# Fitting an antibody to UPF0297 protein JR334_04870

Target, UPF0297 protein JR334_04870: MPEEFESTMQFSSEELQEEKVREVIKQVFEALEEKGYSPANQLVGYLLSGDPAYITSYNNARTIISTLERDEIVKVLLNSYLRTKTASE

Starting antibody Fv: VH: QVQLVQSGAEVKKPGASVKVSCKAFGYTFTDHYIHWVRQAPGQGLEWVGWILPEDGETRYAQKFQGRVTMTRDTSISTAYMELSRLRSDDTAVYYCARENLKYGKALDSWGQGTMVTVSS VL: DIQMTQSPSSVSASVGDRVTIACQASQYVAFFVNWYQQRPGKAPQLLIYAASSLLSGVPSRFSGSGSGTDFTLTINSLQPEDFATYYCQQELFSPFTFGGGTKLEIK

Modelled complex:
Amino acid sequence: MPEEFESTMQFSSEELQEEKVREVIKQVFEALEEKGYSPANQLVGYLLSGDPAYITSYNNARTIISTLERDEIVKVLLNSYLRTKTASE
Amino acid sequence: QVQLVQSGAEVKKPGASVKVSCKAFGYTFTDHYIHWVRQAPGQGLEWVGWILPEDGETRYAQKFQGRVTMTRDTSISTAYMELSRLRSDDTAVYYCARENLKYGKALDSWGQGTMVTVSS
Amino acid sequence: DIQMTQSPSSVSASVGDRVTIACQASQYVAFFVNWYQQRPGKAPQLLIYAASSLLSGVPSRFSGSGSGTDFTLTINSLQPEDFATYYCQQELFSPFTFGGGTKLEIK
């Protein structure tokens, strides 16, 4: 029982982190779009520079994205792209 | 129409301070970074820093750190740049410019410039 | 700080010519490069953002290209009103440095 719970928590933990990243990126994208930025360009600027000034403070987007490490964001995005492409082929 | 109107020319002695104002018209002042860029006579453009009027957050080029202070008064839609301990090589036209939300950090609207002359 | 090196520093050309201005960043800046035009005695004006995106109202004879470290502004069919100094700027890493400028003189 504890071992199965830990295994379930391991899979849920990875899935929860991916969902957290996905939800954060969605909220940040929407906030940037509402303020009239190009959301993809601003997110690329943030990921490359590490400068949170690329992200609007509107709707707490700057604060929310700062709860994630940039490398974890990139890893989740890359895995999502590769899994989808590999699965459909 | 977006417009940035700057204060008039200043003549200063070395060691003094100057404060340049930049009043914004035709847009929501608090939504856009204001950058300051200077140009010495016959020279190129040099980035000084920016301020976000919403919260007053600033960023300065390291060259100016400790001598420049950027502020704003949101009640009159005005940004300020103060440069202290002036030297003759601070002689330049000082521009304020608006970062346009649509164009990332590109500066789509510029003030007319303020000539600051530092001479003994 | 990222150094933006423009070449040439000046160029003379005739109306109708094609002019190309180069800008090189000392570090990778992706597509985060803007181009400005400054006419004598005037404030700079934005022409191109994100390396290649033309600002609304800018004539289509202007184009920008490049990514990474090497960027180009091209003016096709040069007009008399294009007499100005042109500056590139990177906006990825603070301080957001400008190139040294390219003065375009019309013969």

H: and L: mark the antibody's heavy and light chains, and unprefixed residues belong to the target. Numbering is sequential along each chain.

The site includes a helical face bearing Asn41, Gln42, Val44, Gly45, Leu48 and Ser49, a loop carrying Asp51, and helical Ala53 and Tyr54. Lys35 through Tyr37, Ile55 through Ser57, and Arg62 complete it. Nothing here is measured: all structures and binding effects are a model's predictions.

## Round 1

With L:A30V, is predicted binding tightened or loosened?

Loosened, by the look of it. Alanine and valine at this CDR-L1 position both merely graze Leu48. Neighboring L:Phe31 loses Val44, so the branched side chain may disturb the loop, although contacts also shift in the heavy chain. The starting design stays.

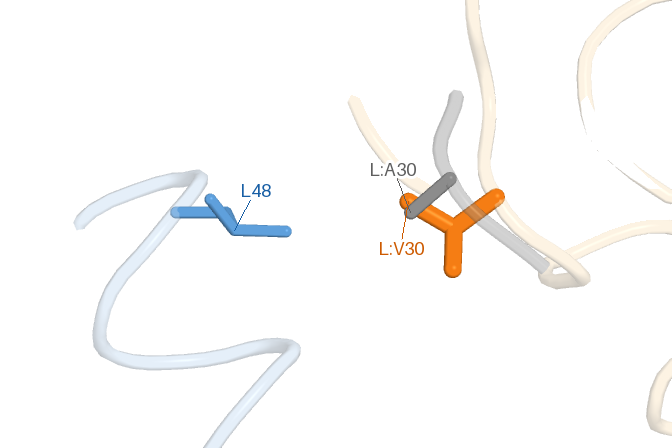
L:A30V beside Leu48, with the old side chain gray, the new one orange and the target blue. Dashes in these pictures mark polar contacts in a single prediction; the text counts only contacts that most of the models share.

## Round 2

Should the H:Y33F/H:G104T variant bind less or more avidly than the best design so far?

More avidly, the model predicts. In CDR-H1, removing the hydroxyl trades a hydrogen bond to Arg62 for packing against it, while the ring stays on Ala53. In CDR-H3, glycine only skims Tyr37 and Gln42, whereas threonine rests against Asn41 and makes a backbone hydrogen bond with Gln42. H:Leu101 also leaves Lys35 and gains Tyr54 and Thr56.

A better-seated CDR-H3 may explain the gain, but neither mutation is tested alone. Both carry forward.

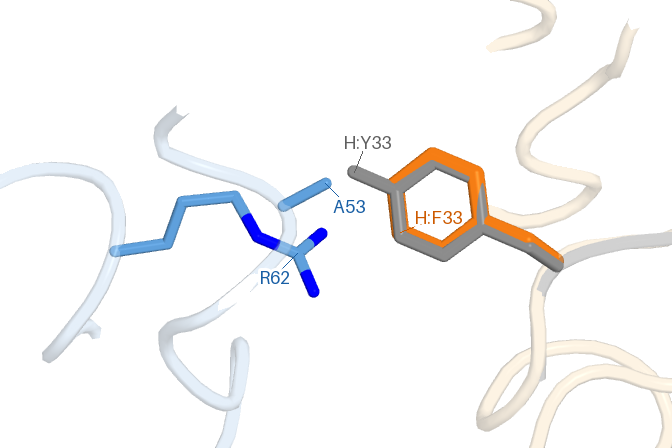
H:Y33F with Ala53 and Arg62, the old binder overlaid on the new pose.

## Round 3

What's the predicted binding outcome of L:F96W?

An improvement. Either ring in CDR-L3 hardly reaches Asp51, so the benefit looks indirect. H:Lys105 takes over the Asp51 salt bridge from H:Arg59 and settles against Ala53, while L:Glu91 gains a hydrogen bond to Tyr54. The larger ring may help position these side chains, and it is kept.

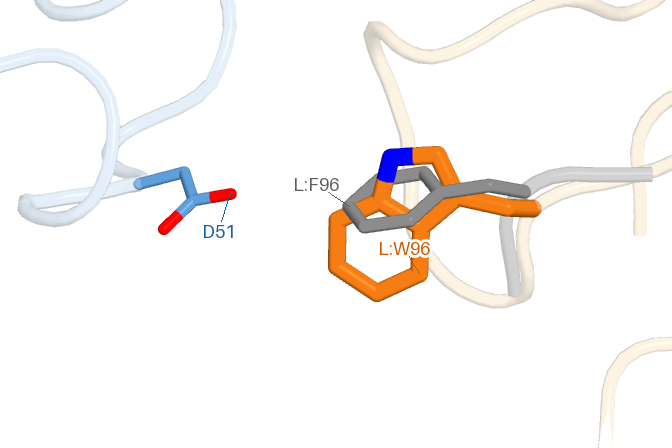
L:F96W near target Asp51.

## Round 4

Does H:E99L tighten or loosen modelled binding?

Seemingly neither. The glutamate at the start of CDR-H3 only brushes Ala53, and leucine finds no lasting target contact. H:Thr104 picks up Tyr54 without evident benefit. Glutamate stays in the best design so far.

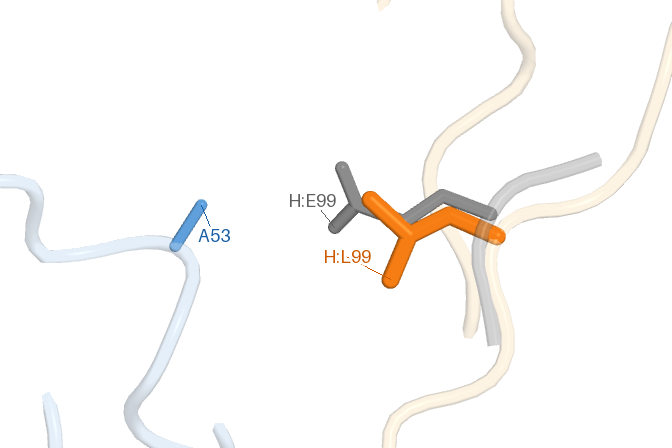
H:E99L near target Ala53.

## Round 5

Would you expect the L:F31W variant to bind less or more avidly?

Less avidly, by prediction. Phenylalanine in CDR-L1 lies against both Asn41 and Val44, but tryptophan holds only Val44. Elsewhere, H:Lys105 loses Asp51 and Ala53, and H:Leu101 loses Tyr54. The bigger ring may fit this helix poorly enough to shift the heavy chain too. Phenylalanine remains.

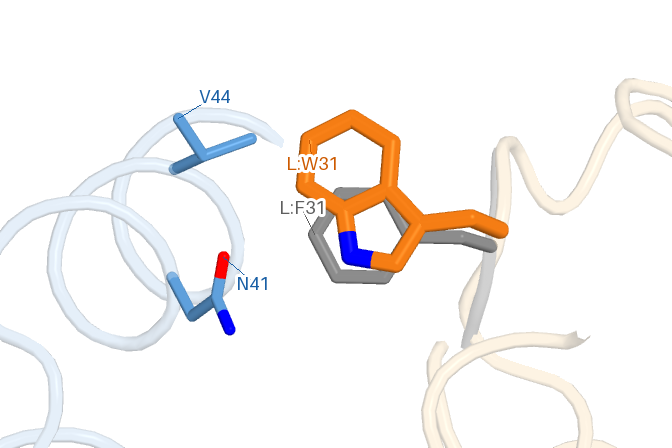
L:F31W with target Asn41 and Val44.

## Round 6

What does H:L101N do to computed binding?

It reduces it. Leucine in CDR-H3 nestles among Tyr37, Tyr54 and Thr56. Asparagine keeps only Tyr37 of these, adding hydrogen bonds to it and to the Lys35 backbone. The loop also loses its bond to Gln42 and its salt bridge to Asp51. New polar contacts apparently cannot replace a nonpolar side chain spanning this patch, so leucine stays.

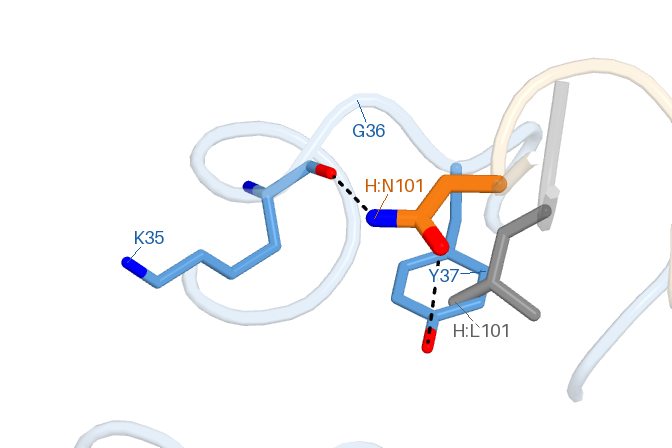
H:L101N with Lys35, Gly36 and Tyr37, the old binder overlaid on the new pose.

## Round 7

With L:F32Y/L:F93E, is predicted binding tightened or loosened?

Loosened, it appears. L:Tyr32 preserves phenylalanine's packing against Val44, Gly45 and Tyr54 and adds hydrogen bonds to the backbone of Asn41 and Gly45. L:Glu93 gives up the old ring's contact with Ser49. Meanwhile, L:Phe31 loses Val44 and L:Glu91 loses a hydrogen bond to Tyr54. Either the hydroxyl or the added charge could be responsible, and both mutations are dropped.

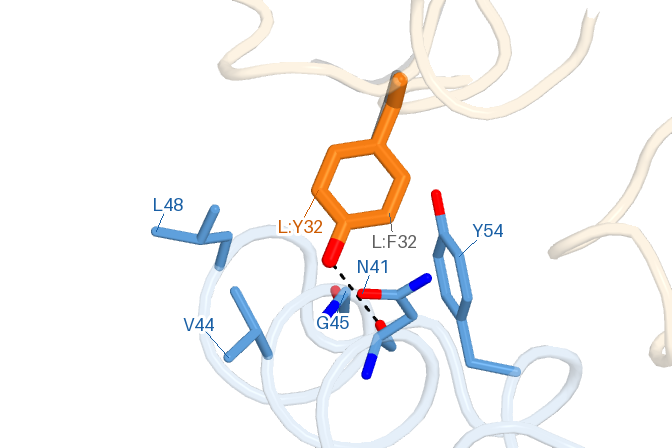
L:F32Y with target Asn41, Val44, Gly45, Leu48 and Tyr54.

## Round 8

Can you tell whether the H:K105L variant should bind less or more avidly?

Less avidly, according to the model. This CDR-H3 lysine does two jobs: its amine pairs with Asp51, and its hydrocarbon stem lies along Ala53 and Tyr54. Leucine retains only Tyr54, with which L:Glu91 and L:Leu92 lose contacts. H:Arg59 picks up Asp51, but that seems insufficient compensation. Lysine is retained.

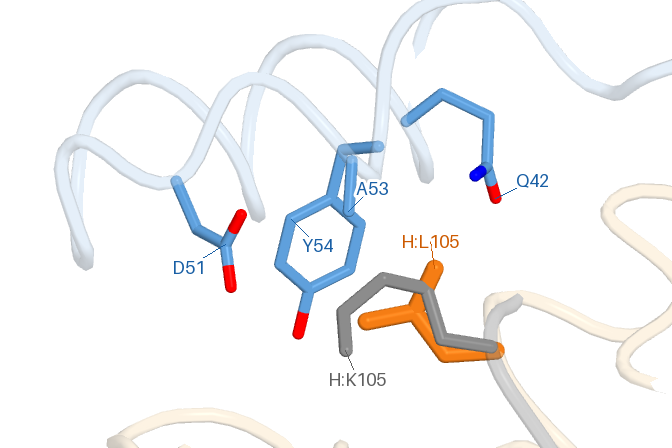
H:K105L with target Gln42, Asp51, Ala53 and Tyr54.

## Round 9

What's the expected binding outcome of H:K105W?

A large reduction. Tryptophan covers Ala53 and Tyr54 as lysine does, but cannot form its salt bridge. H:Phe33 loses Ala53 and H:Leu101 loses Tyr54 and Thr56, despite gains in CDR-H2. Crowding probably compounds the missing charge, and the mutation is discarded.

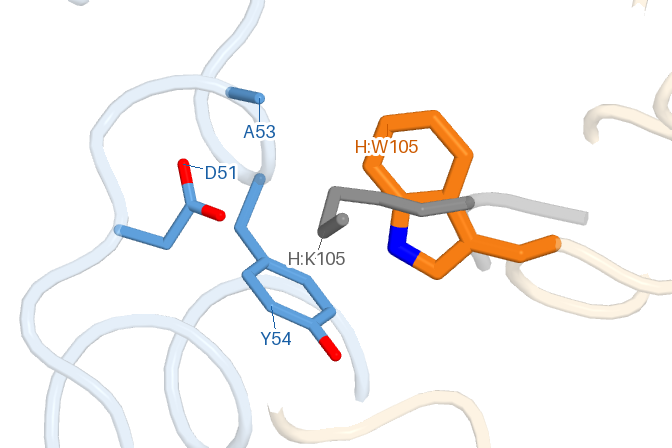
H:K105W with target Asp51, Ala53 and Tyr54.

## Round 10

Is modelled binding tightened or loosened by H:E54D?

Neither, it seems. Glutamate in CDR-H2 hydrogen-bonds to Ser57, while the shorter aspartate has no stable partner. That bond appears to contribute little, perhaps because water can replace it. The design keeps glutamate.

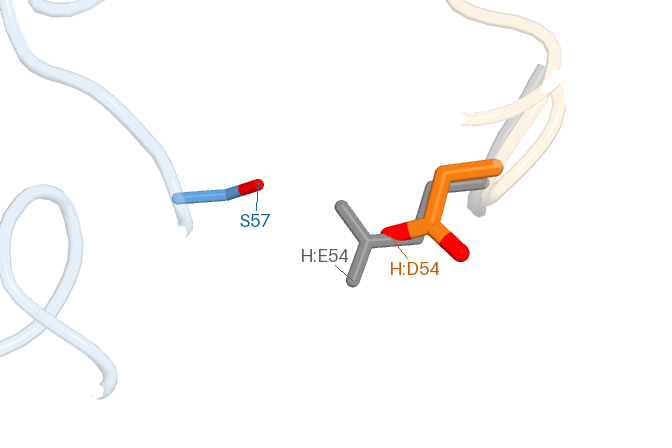
H:E54D near target Ser57.

## Round 11

Does the H:T104M variant bind less or more avidly than the best design so far?

Less avidly, in the prediction. Methionine spreads over Asn41, Gln42 and Tyr54, but the backbone hydrogen bond with Gln42 disappears and H:Lys105 slips off Ala53. Loop placement may matter more here than added surface. Threonine stays.

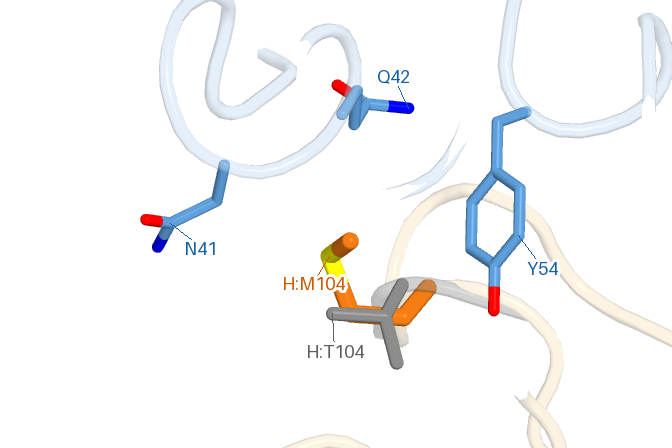
H:T104M with target Asn41, Gln42 and Tyr54.

## Round 12

How does predicted binding respond to H:K102W?

It falls sharply. Lysine in CDR-H3 leans on Tyr37, whereas tryptophan meets Gly36 instead. H:Leu101 loses Tyr54 and Thr56, and H:Thr104 loses its bond to Gln42, suggesting that the bulky ring unseats the loop. It is not carried forward.

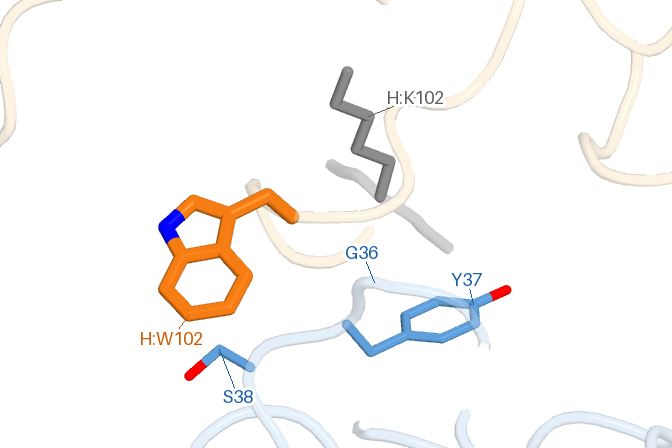
H:K102W with target Gly36, Tyr37 and Ser38.

## Round 13

With H:K105G, is computed binding tightened or loosened?

Greatly loosened, by the look of it. Glycine forfeits lysine's hold on Asp51, Ala53 and Tyr54, and both H:Leu101 and H:Lys102 lose packing, possibly through added loop flexibility. Alongside leucine and tryptophan, this suggests the position needs a slender stem with a positive tip. Lysine remains.

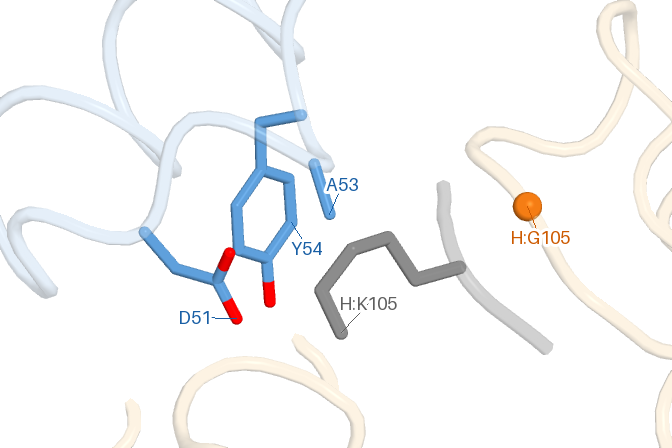
H:K105G with target Asp51, Ala53 and Tyr54.

## Round 14

Would you say the H:E99M variant binds less or more avidly?

More avidly, the model indicates. Methionine, like glutamate, scarcely meets Ala53, and L:Glu91 loses its backbone hydrogen bond to Tyr54 while keeping the side-chain one. These contacts do not explain the gain. Nor does charge removal alone, since leucine makes no clear difference. Methionine joins the best design so far.

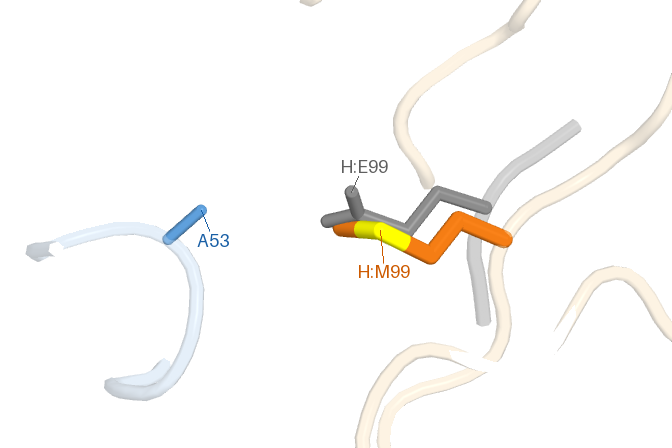
H:E99M near target Ala53.

## Round 15

What's the modelled binding outcome of L:E91Q?

A steep reduction. Glutamate in CDR-L3 both presses against Tyr54 and hydrogen-bonds to it through its side chain. Glutamine makes only a backbone hydrogen bond, and L:Leu92 also loses Tyr54. Since size barely changes, the carboxylate, a stronger hydrogen-bond acceptor, probably matters. Glutamate is kept.

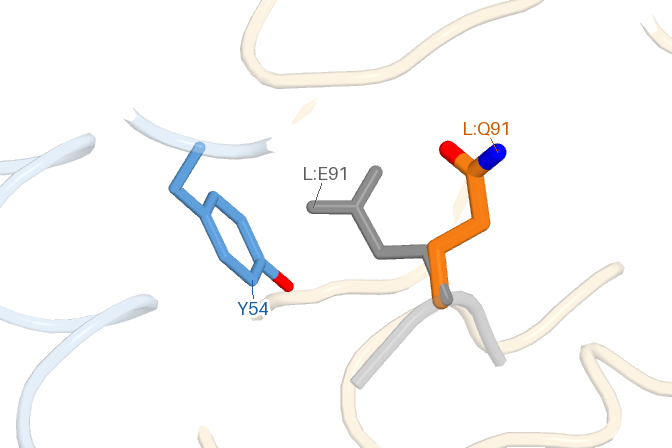
L:E91Q beside target Tyr54.

## Round 16

Does H:F33V/L:L92R tighten or loosen predicted binding?

It appears to loosen it severely. Beforehand, H:Phe33 rests on Ala53 and Arg62, and L:Leu92 on Leu48, Ser49 and Tyr54. The variant cannot be placed reliably on the target, so its contacts are unknown. Removing a ring or putting charge on a largely nonpolar patch could each hurt, but their effects cannot be separated. Neither mutation is kept.

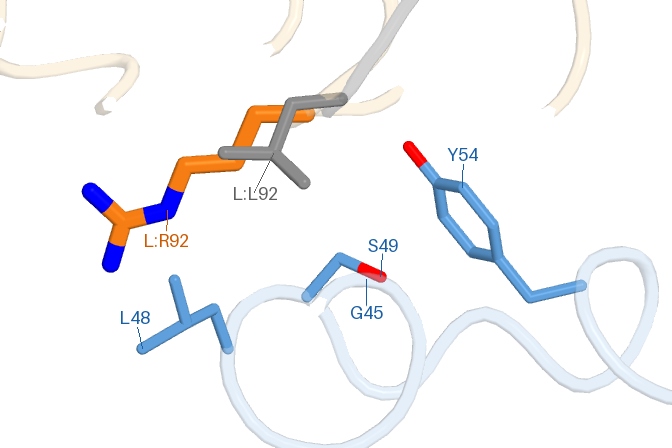
L:L92R with target Gly45, Leu48, Ser49 and Tyr54.

## Round 17

Is the L:F93N variant expected to bind less or more avidly?

About equally avidly. Asparagine in CDR-L3 abandons phenylalanine's contact with Ser49, and L:Leu92 loses Leu48. The ring thus looks dispensable, and its removal alone probably does not explain round 7. With nothing gained, phenylalanine stays.

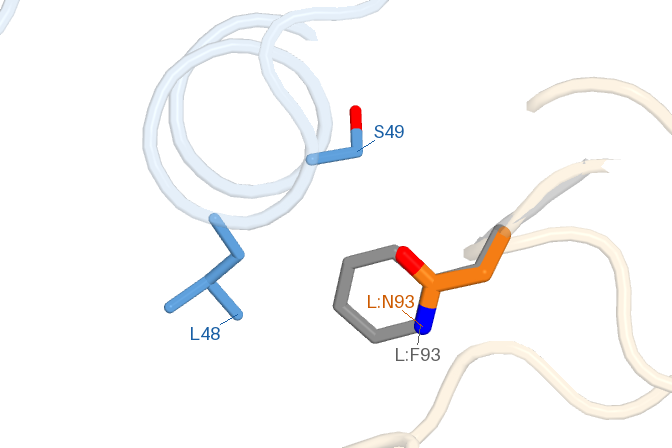
L:F93N with target Leu48 and Ser49.

## Round 18

What's the predicted binding outcome of L:E91D?

A large reduction. Aspartate keeps the charge and hydrogen-bonds to Tyr54 through both side chain and backbone, but lacks glutamate's packing against it. Taken with glutamine, this suggests that length and charge are both needed. Glutamate remains.

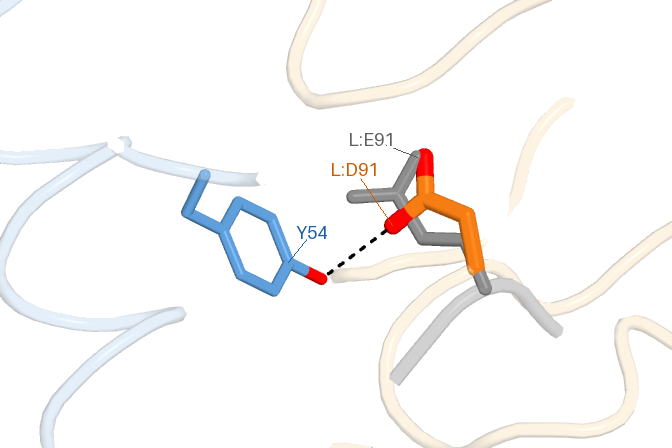
L:E91D beside target Tyr54.

## What this target wants

The best design overall carries H:Y33F/H:E99M/H:G104T/L:F96W. It has a confidently modelled interface and is predicted to bind far better than the starting antibody.

Final sequence: VH: QVQLVQSGAEVKKPGASVKVSCKAFGYTFTDHFIHWVRQAPGQGLEWVGWILPEDGETRYAQKFQGRVTMTRDTSISTAYMELSRLRSDDTAVYYCARMNLKYTKALDSWGQGTMVTVSS VL: DIQMTQSPSSVSASVGDRVTIACQASQYVAFFVNWYQQRPGKAPQLLIYAASSLLSGVPSRFSGSGSGTDFTLTINSLQPEDFATYYCQQELFSPWTFGGGTKLEIK

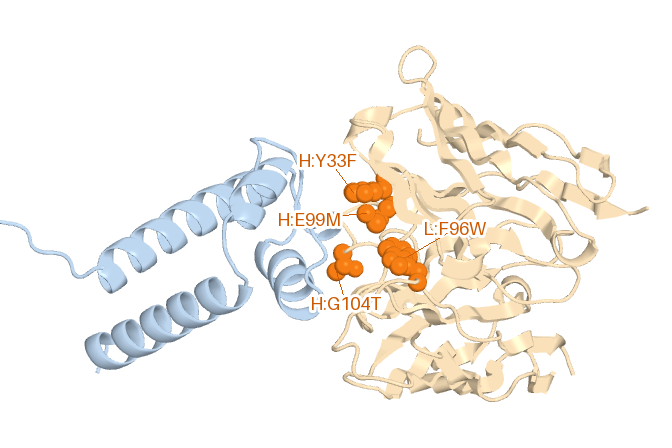
The final complex, with the target pale blue, the binder pale orange and the mutated side chains as orange spheres.

The predictions favor surrounding Tyr54 from both chains. That calls for a full-length glutamate at L:91, a lysine at H:105 that also pairs with Asp51, and a nonpolar leucine at H:101 that also reaches Tyr37 and Thr56. H:Lys102 and compact H:Thr104 appear to keep CDR-H3 seated. Nonpolar L:Phe31, L:Phe32 and L:Leu92 cover the helical face, while H:Phe33 meets Ala53 and Arg62. L:Trp96 and H:Met99 are favored despite little direct contact, whereas H:Glu54 and L:Phe93 each tolerate a replacement that loses their contact.

The predictions argue against tryptophan at L:31, H:102 or H:105, methionine at H:104, a polar amide at H:101, removing the charge at H:105, and shortening or neutralizing L:Glu91. They favor preserving the network around Tyr54 and Asp51 over adding hydrogen bonds or bulk at its expense.